# Redesigning a minibinder for a C4 zinc finger domain, one trial at a time

The target is the topoisomerase DNA-binding C4 zinc finger domain-containing protein from Desulfovibrio.

Target sequence: MGSPADVACPTCPKCGALLRLKSGSRGTFWSCSKYPDCAFTADDVEGQPLLKQCPECHSYLRYGANAIGPFTACYVKEKHADGQVHFFDNEGNPQQGLPPLPEAKGTFTCPECRNNLKYFRVKKGPNKGHMCFGCFESEKHSDNQPHFFADKGGAPVF

Starting binder sequence: QIEFFINYDKKNKHLIIIRYDDDPPKGYGGRLDLIPMNVPEEEVKKIKSYSKEKLEKMFKAIDNGESVLR

Predicted complex (target, then binder):
Amino acid sequence: MGSPADVACPTCPKCGALLRLKSGSRGTFWSCSKYPDCAFTADDVEGQPLLKQCPECHSYLRYGANAIGPFTACYVKEKHADGQVHFFDNEGNPQQGLPPLPEAKGTFTCPECRNNLKYFRVKKGPNKGHMCFGCFESEKHSDNQPHFFADKGGAPVF
Amino acid sequence: QIEFFINYDKKNKHLIIIRYDDDPPKGYGGRLDLIPMNVPEEEVKKIKSYSKEKLEKMFKAIDNGESVLR
Repeated sequence: MGSPADVACPTCPKCGALLRLKSGSRGTFWSCSKYPDCAFTADDVEGQPLLKQCPECHSYLRYGANAIGPFTACYVKEKHADGQVHFFDNEGNPQQGLPPLPEAKGTFTCPECRNNLKYFRVKKGPNKGHMCFGCFESEKHSDNQPHFFADKGGAPVF
Repeated sequence: QIEFFINYDKKNKHLIIIRYDDDPPKGYGGRLDLIPMNVPEEEVKKIKSYSKEKLEKMFKAIDNGESVLR
């Protein structure tokens, strides 16, 4: 059986020219061979250009990955009835938001500025995927920096 | 060109801050990134009022995953 992969030369949906796989500082992506006359780009997903379109507004989807895994989204929210960014799984099915985060055991405040701590998942490093508390009111801190506190069972370690 | 979008998922009480970079650095297109947070609804207004600069600092700080512990 002849495989379509033997002619895997994807074409730009905007102008019909070939797309070319390129490497950049943030990873691989696909670019129209007629750049700069055609500036179309697509994210790279496992060696293929992401050419899926939002079912509502038909804008091309963008790929991202974070501590909770890969996702695709349509960020053209002004064209959406609910005015929001729409998320999709790798199969193109709508995701109704992200998986729930663990709940903190209560409301906790920054020891310096008394603003509420935000509870979120670490994106990089040895604690990737673990929860963390942070205060991002940098301008109210003497060091002008955000402050982070480790999570222990849903409560910050000060 | 960096743009920020904020979704609030009332069912799960999740706020999602989405960062999109549509300025192509040296042959690279935009890539989505996001930070989901567990926040009470009253914090949503506050976060929506954050400047682009503050949101960018926030992403960079979380992206590093490490901080000065206090």

The structures and the binding outcomes below are all computed, the outcomes from a model's own scoring of the interface; nothing has been measured.

## Trial 1: tryptophan in place of Arg19

Problem: Could you give me your best estimate of whether tryptophan in place of Arg19, in the binder's second strand, strengthens, weakens or preserves predicted binding to the target?

Solution: Weakens, by this estimate, so the starting design stays the running best. Arg19 has no steady target contact, while Trp19 packs against the target's Arg26. The binder also shifts in its pose, and its Phe5 loses the target's Tyr75 and Val85. A few contacts appear elsewhere, but one new aromatic contact probably doesn't repay that disturbance.

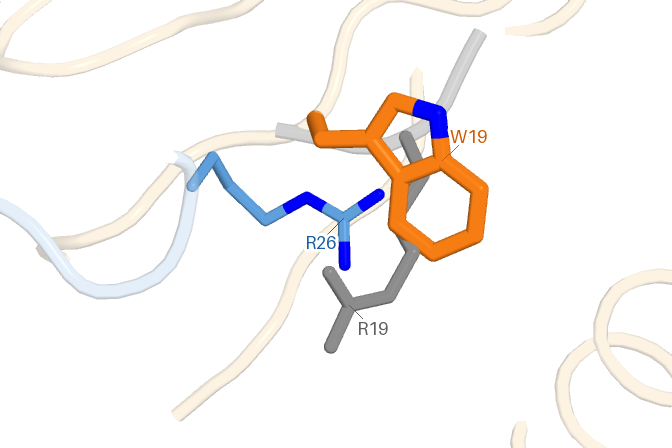
Tryptophan in place of Arg19, with the target's Arg26; the old side chain is gray, the new one orange and the target blue. Throughout, dashed lines are the polar contacts of just the one model drawn; only those that persist from model to model count as bonds in the text.

## Trial 2: arginine in place of Lys11, leucine in place of Ala61

Problem: Is the variant with arginine in place of Lys11, in a loop, and leucine in place of Ala61, in the second helix, worth synthesizing if my goal is tighter predicted binding?

Solution: Probably not; predicted binding looks unchanged, and the running best stands. Residue 11 has no steady target contact as lysine or as arginine. Leu61 keeps Ala61's packing on the target's Pro146 and Phe148 and adds Phe136. Why this extra greasy contact brings no predicted gain, the contacts don't say.

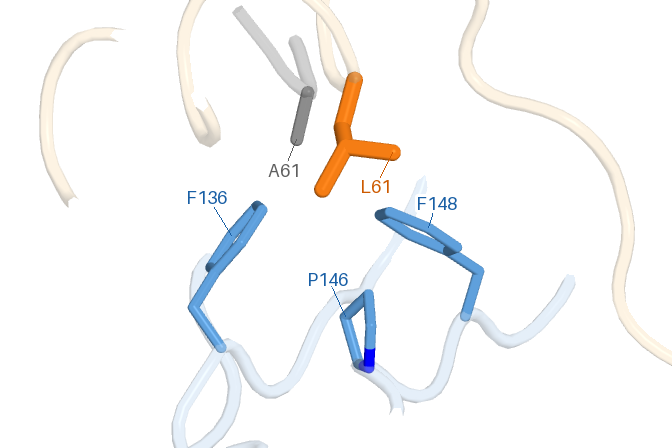
Leucine in place of Ala61, beside the target's Phe136, Pro146 and Phe148.

## Trial 3: lysine in place of Tyr20

Problem: How does lysine in place of Tyr20, in the second strand, look for predicted binding?

Solution: Promising: predicted binding improves, and Lys20 is carried forward. Tyr20 packs on the target's Arg62 and Tyr75. Lys20 keeps Tyr75 but sits near Arg62 with the same positive charge, which by itself should not help. The likelier benefit is nearby, where the binder's Asp22 now forms a salt bridge with Arg62 and Gly30's backbone hydrogen-bonds to it.

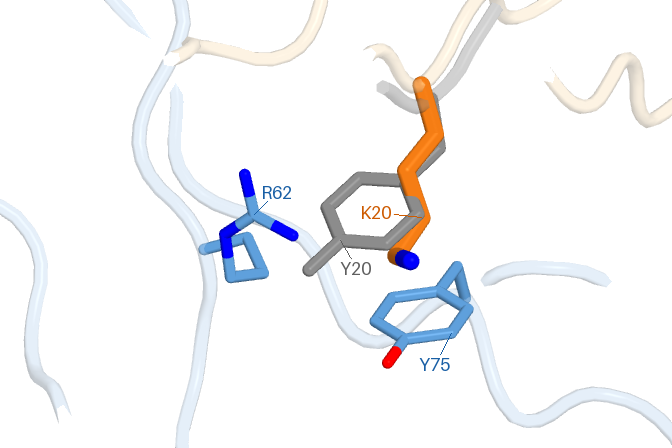
Lysine in place of Tyr20, near the target's Arg62 and Tyr75.

## Trial 4: tyrosine in place of His14 and of Gly29

Problem: Claim: the variant with tyrosine in place of both His14, in the second strand, and Gly29, in a loop, is predicted to bind better than the running best. Agree or disagree?

Solution: Disagree; it is predicted to bind worse, and neither mutation is kept. His14 packs on the target's Pro100 and Leu101 and hydrogen-bonds to Leu101's backbone; Tyr14 keeps only the packing on Leu101. Tyr29 gains a broad patch, including the target's Phe29, Thr41 and Arg62, where glycine has almost nothing. Meanwhile, the binder's Leu32 loses its backbone pairing with the target's Tyr63. The trial can't say which mutation does the harm.

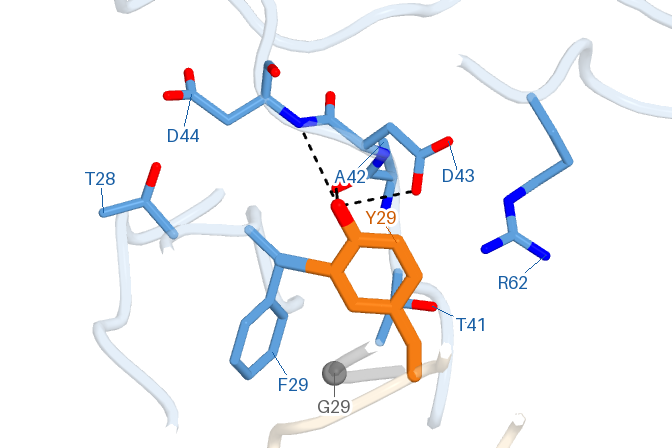
Tyrosine in place of Gly29, among the target's Phe29, Thr41, Ala42, Asp43 and Arg62.

## Trial 5: leucine in place of Ser67

Problem: Could you give me your best estimate of whether leucine in place of Ser67, in the loop near the binder's end, strengthens, weakens or preserves predicted binding to the target?

Solution: Strengthens, by this estimate, and Leu67 joins the running best. Ser67 has no steady target contact, whereas Leu67 packs on the target's Phe120 and Phe148. A greasy side chain probably suits these two aromatic rings better than a small polar one.

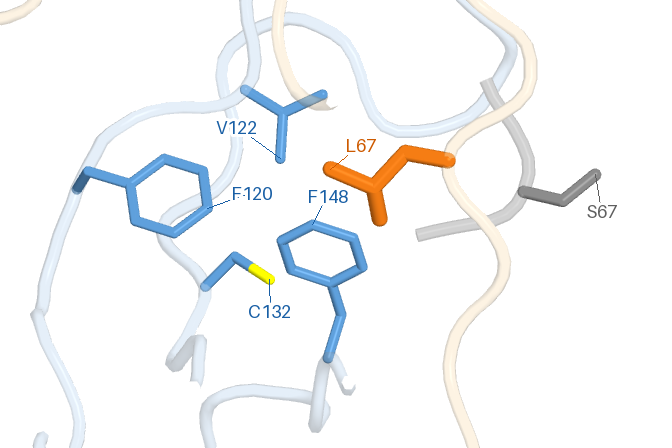
Leucine in place of Ser67, facing the target's Phe120 and Phe148.

## Trial 6: lysine in place of Asn12, tyrosine in place of Asp22

Problem: Is the variant with lysine in place of Asn12, in a loop, and tyrosine in place of Asp22, in the second strand, worth synthesizing if my goal is tighter predicted binding?

Solution: No, it is predicted to bind worse, so the running best is unchanged. Asp22 holds a salt bridge with the target's Arg62; Tyr22 gives that up for a faint touch on Arg26. Residue 12 has only marginal contact either way, near the target's Glu103. The lost charge pair is a plausible cause, though the two mutations aren't separated.

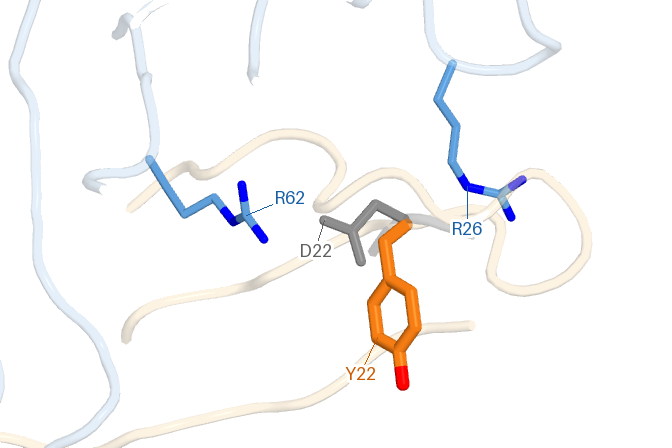
Tyrosine in place of Asp22, near the target's Arg26 and Arg62.

## Trial 7: valine in place of Asn38

Problem: How does valine in place of Asn38, in the third strand, look for predicted binding?

Solution: Poor; predicted binding deteriorates, and Asn38 stays. Asn38 pairs with the target's Tyr119 through its backbone, packs on that residue, and hydrogen-bonds to Ala104's backbone through its side chain. Val38 retains only slight contact with Leu101 and Tyr119. The pose shifts too, taking the binder's Phe5 off Tyr75, Lys77 and Val85. Valine can't replace the side chain's hydrogen bond, which may contribute to the loss.

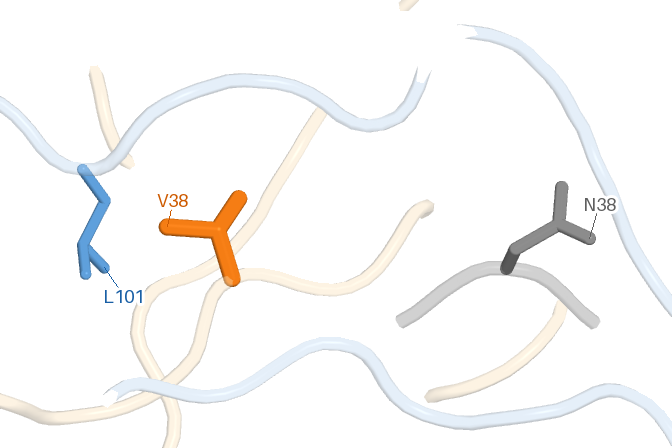
Valine in place of Asn38, by the target's Leu101, with the old binder laid onto the new pose.

## Trial 8: glutamate in place of Pro36, valine in place of Asn38

Problem: Claim: the variant with glutamate in place of Pro36 and valine in place of Asn38, both in the third strand, is predicted to bind better than the running best. Agree or disagree?

Solution: Agree, it is predicted to bind better, and both mutations are carried forward. Pro36 packs only on the target's Leu101. Glu36 packs there and on Leu98, and adds a salt bridge and backbone pairing with Arg121. Val38 this time keeps its backbone pairing with Tyr119 and packs on Leu101 and Glu103. Valine alone is predicted to do worse in the previous trial, so it seems to need Glu36 beside it; glutamate alone is untested.

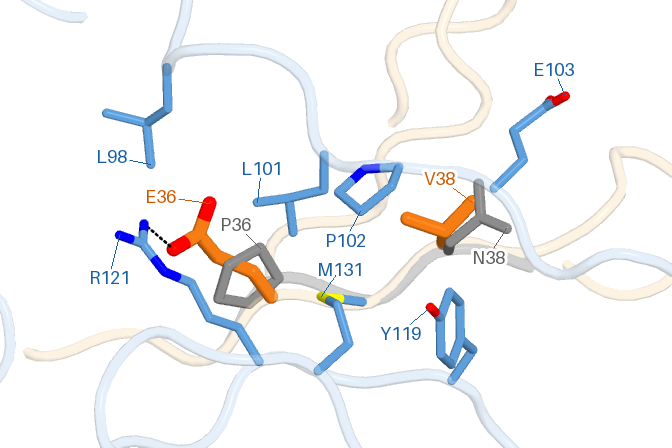
Glutamate in place of Pro36 and valine in place of Asn38, with the target's Leu98, Leu101, Glu103, Tyr119 and Arg121.

## Trial 9: glutamine in place of Arg19

Problem: Could you give me your best estimate of whether glutamine in place of Arg19, in the second strand, strengthens, weakens or preserves predicted binding to the target?

Solution: Preserves it, by this estimate, and the running best keeps Arg19. Neither side chain makes a steady target contact, so there is probably little here to gain or lose.

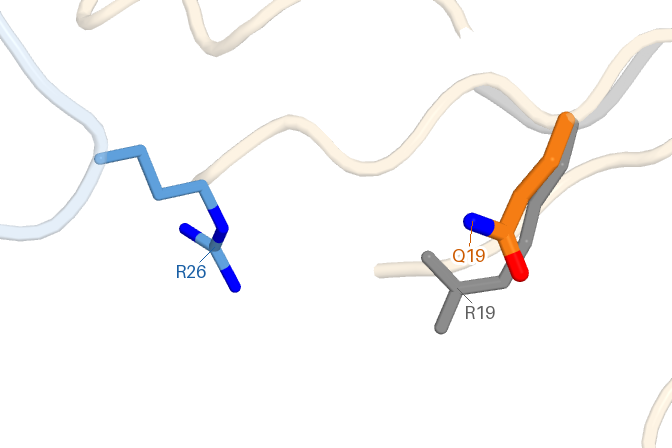
Glutamine in place of Arg19, with the target's Arg26.

## Trial 10: alanine in place of Leu34

Problem: Is the variant with alanine in place of Leu34, in the third strand, worth synthesizing if my goal is tighter predicted binding?

Solution: No, it is predicted to bind worse, and Leu34 stays. Leu34 packs on the target's Asn66, Phe71, Phe87 and Leu98, but Ala34 reaches only Phe71. Its backbone now pairs with Ala65 instead of hydrogen-bonding to Lys123. Alanine is probably too small to fill this greasy site.

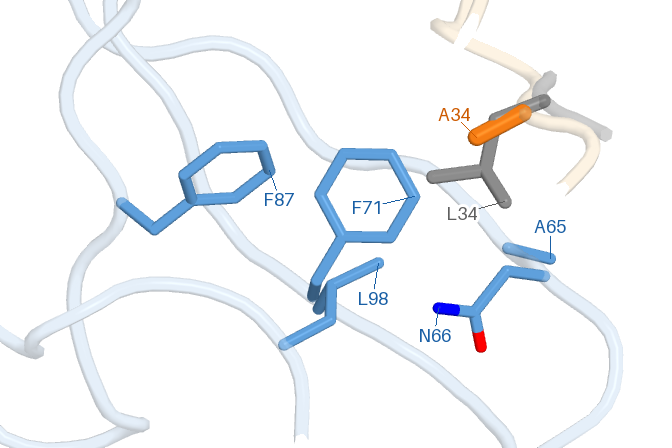
Alanine in place of Leu34, among the target's Ala65, Asn66, Phe71, Phe87 and Leu98.

## Trial 11: lysine in place of Arg31

Problem: How does lysine in place of Arg31, in the loop before the third strand, look for predicted binding?

Solution: Unremarkable, with predicted binding unchanged; the running best keeps arginine. Arg31's side chain hydrogen-bonds to the backbones of the target's Thr28 and Asp44. Lys31 gives up both and packs on Tyr63 instead. The new contact may roughly offset the old ones.

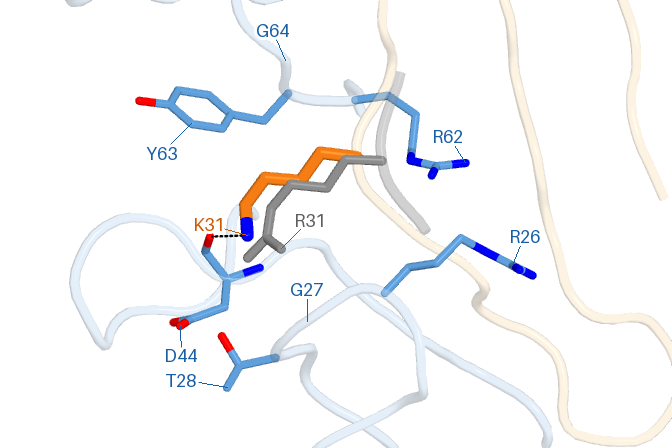
Lysine in place of Arg31, near the target's Thr28, Asp44 and Tyr63.

## Trial 12: isoleucine in place of Lys20

Problem: Claim: the variant with isoleucine in place of Lys20, in the second strand, is predicted to bind better than the running best. Agree or disagree?

Solution: Disagree; it is predicted to bind worse, so Lys20 remains. Ile20 still packs on the target's Tyr75 and no longer places a positive charge near Arg62, which ought to be a relief. Yet the binder's Tyr28 loses its contacts with Thr41 and Asp43. Why residue 20 has this effect on Tyr28 isn't clear from the contacts.

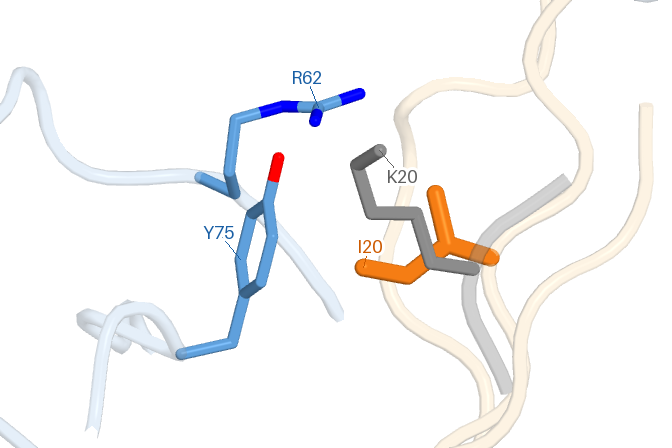
Isoleucine in place of Lys20, near the target's Arg62 and Tyr75.

## Trial 13: aspartate in place of Gly30, glutamine in place of Leu34

Problem: Could you give me your best estimate of whether aspartate in place of Gly30, in a loop, together with glutamine in place of Leu34, in the third strand, strengthens, weakens or preserves predicted binding to the target?

Solution: Weakens, by this estimate, and by a wide margin; both mutations are dropped. Gln34 still packs on the target's Asn66 and Phe71 but loses Phe87 and Leu98, perhaps because a polar side chain suits that greasy site poorly. Gly30's backbone hydrogen bond to Arg62 also goes, leaving Asp30 only glancing contacts. The two effects can't be told apart.

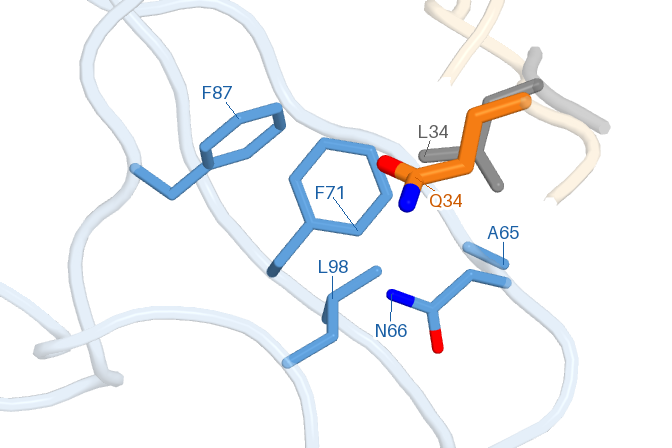
Glutamine in place of Leu34, among the target's Asn66, Phe71, Phe87 and Leu98.

## Trial 14: phenylalanine in place of Leu32, proline in place of Ala61

Problem: Is the variant with phenylalanine in place of Leu32, in the third strand, and proline in place of Ala61, in the second helix, worth synthesizing if my goal is tighter predicted binding?

Solution: No, it is predicted to bind worse, and the running best holds. Leu32 packs on the target's Arg62 and Phe71, and its backbone pairs with Tyr63 and Ala65. Phe32 keeps Arg62, swaps Phe71 for Tyr75 and loses the backbone pairing. Pro61 trades Phe136 for Phe148. The lost pairing is a likely factor, but proline's share is unknown.

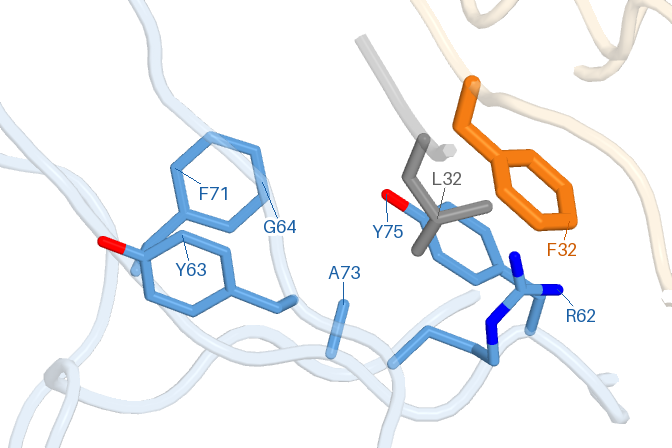
Phenylalanine in place of Leu32, with the target's Arg62, Tyr63, Phe71 and Tyr75.

## Trial 15: valine in place of Leu34, arginine in place of Asn64

Problem: How does valine in place of Leu34, in the third strand, combined with arginine in place of Asn64, in the second helix, look for predicted binding?

Solution: Poor; predicted binding deteriorates, and neither mutation is kept. Val34 packs on the target's Asn66 and Phe71 but no longer on Phe87 or Leu98, and the backbone hydrogen bond to Lys123 disappears. Arg64 gains a hydrogen bond to Gln145. Valine's smaller size probably costs contact, though this pair doesn't isolate it.

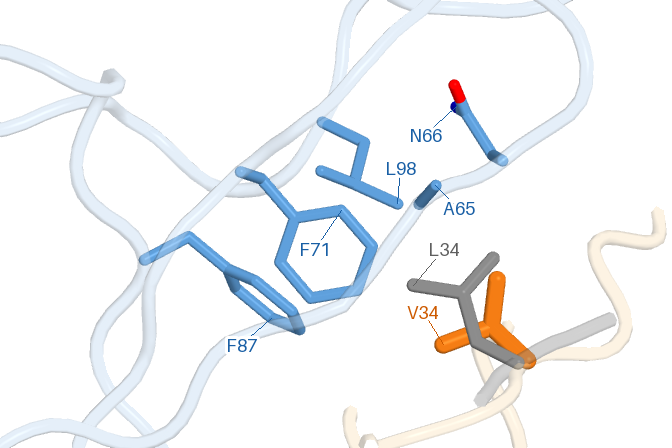
Valine in place of Leu34, among the target's Asn66, Phe71, Phe87 and Leu98.

## Trial 16: histidine in place of Glu36

Problem: Claim: the variant with histidine in place of Glu36, in the third strand, is predicted to bind better than the running best. Agree or disagree?

Solution: Disagree; it is predicted to bind worse, and Glu36 stays. His36 still packs on the target's Leu98 and Leu101, but every contact with Arg121 is gone, both the salt bridge and the backbone pairing. Histidine lacks glutamate's negative charge, which probably matters opposite an arginine.

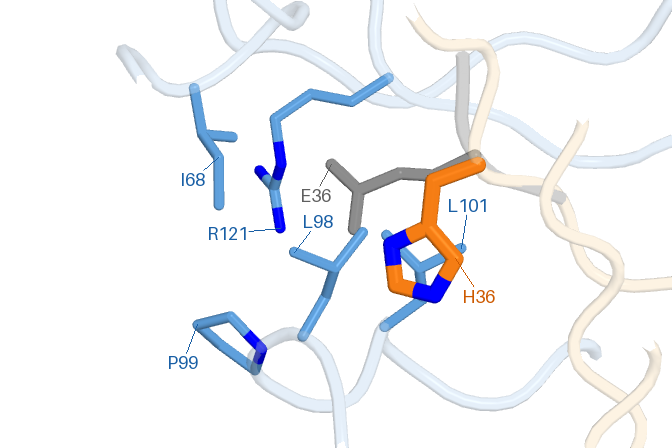
Histidine in place of Glu36, with the target's Leu98, Leu101 and Arg121.

## What this target wants from a binder

The overall best is the design from trial 8, predicted to bind far better than the start. It carries Lys20, Glu36, Val38 and Leu67.

Final binder sequence: QIEFFINYDKKNKHLIIIRKDDDPPKGYGGRLDLIEMVVPEEEVKKIKSYSKEKLEKMFKAIDNGELVLR

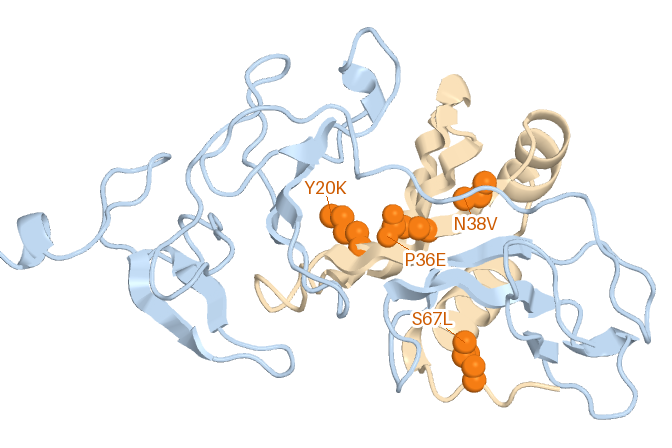
The whole final complex, with the target pale blue, the binder pale orange and the side chains that differ from the start as orange spheres.

The predictions favor a greasy centre with charges matched around it. Position 34 wants leucine, which reaches the target's Phe71, Phe87 and Leu98; alanine is predicted to do worse alone, and valine and glutamine to do worse in pairs. Position 67 favors leucine over serine, against Phe120 and Phe148.

Among the charged positions, 36 favors glutamate, facing Arg121, over histidine. Asp22 pairs with Arg62 and looks worth keeping, though its replacement was tried only alongside another mutation. Position 20 favors lysine over both tyrosine and isoleucine, for reasons the contacts leave open.

Context matters as well. Valine at position 38 is favored only together with Glu36. Leu32, whose backbone pairs with the target's strand, and His14 also look worth keeping, but more tentatively, since each was changed only in company.

Position 31 accepts lysine or arginine, and position 19 tolerates glutamine but not tryptophan. What the predictions advise against is shrinking Leu34 or making it polar, removing charges that face the target's arginines, and adding bulk that shifts the pose.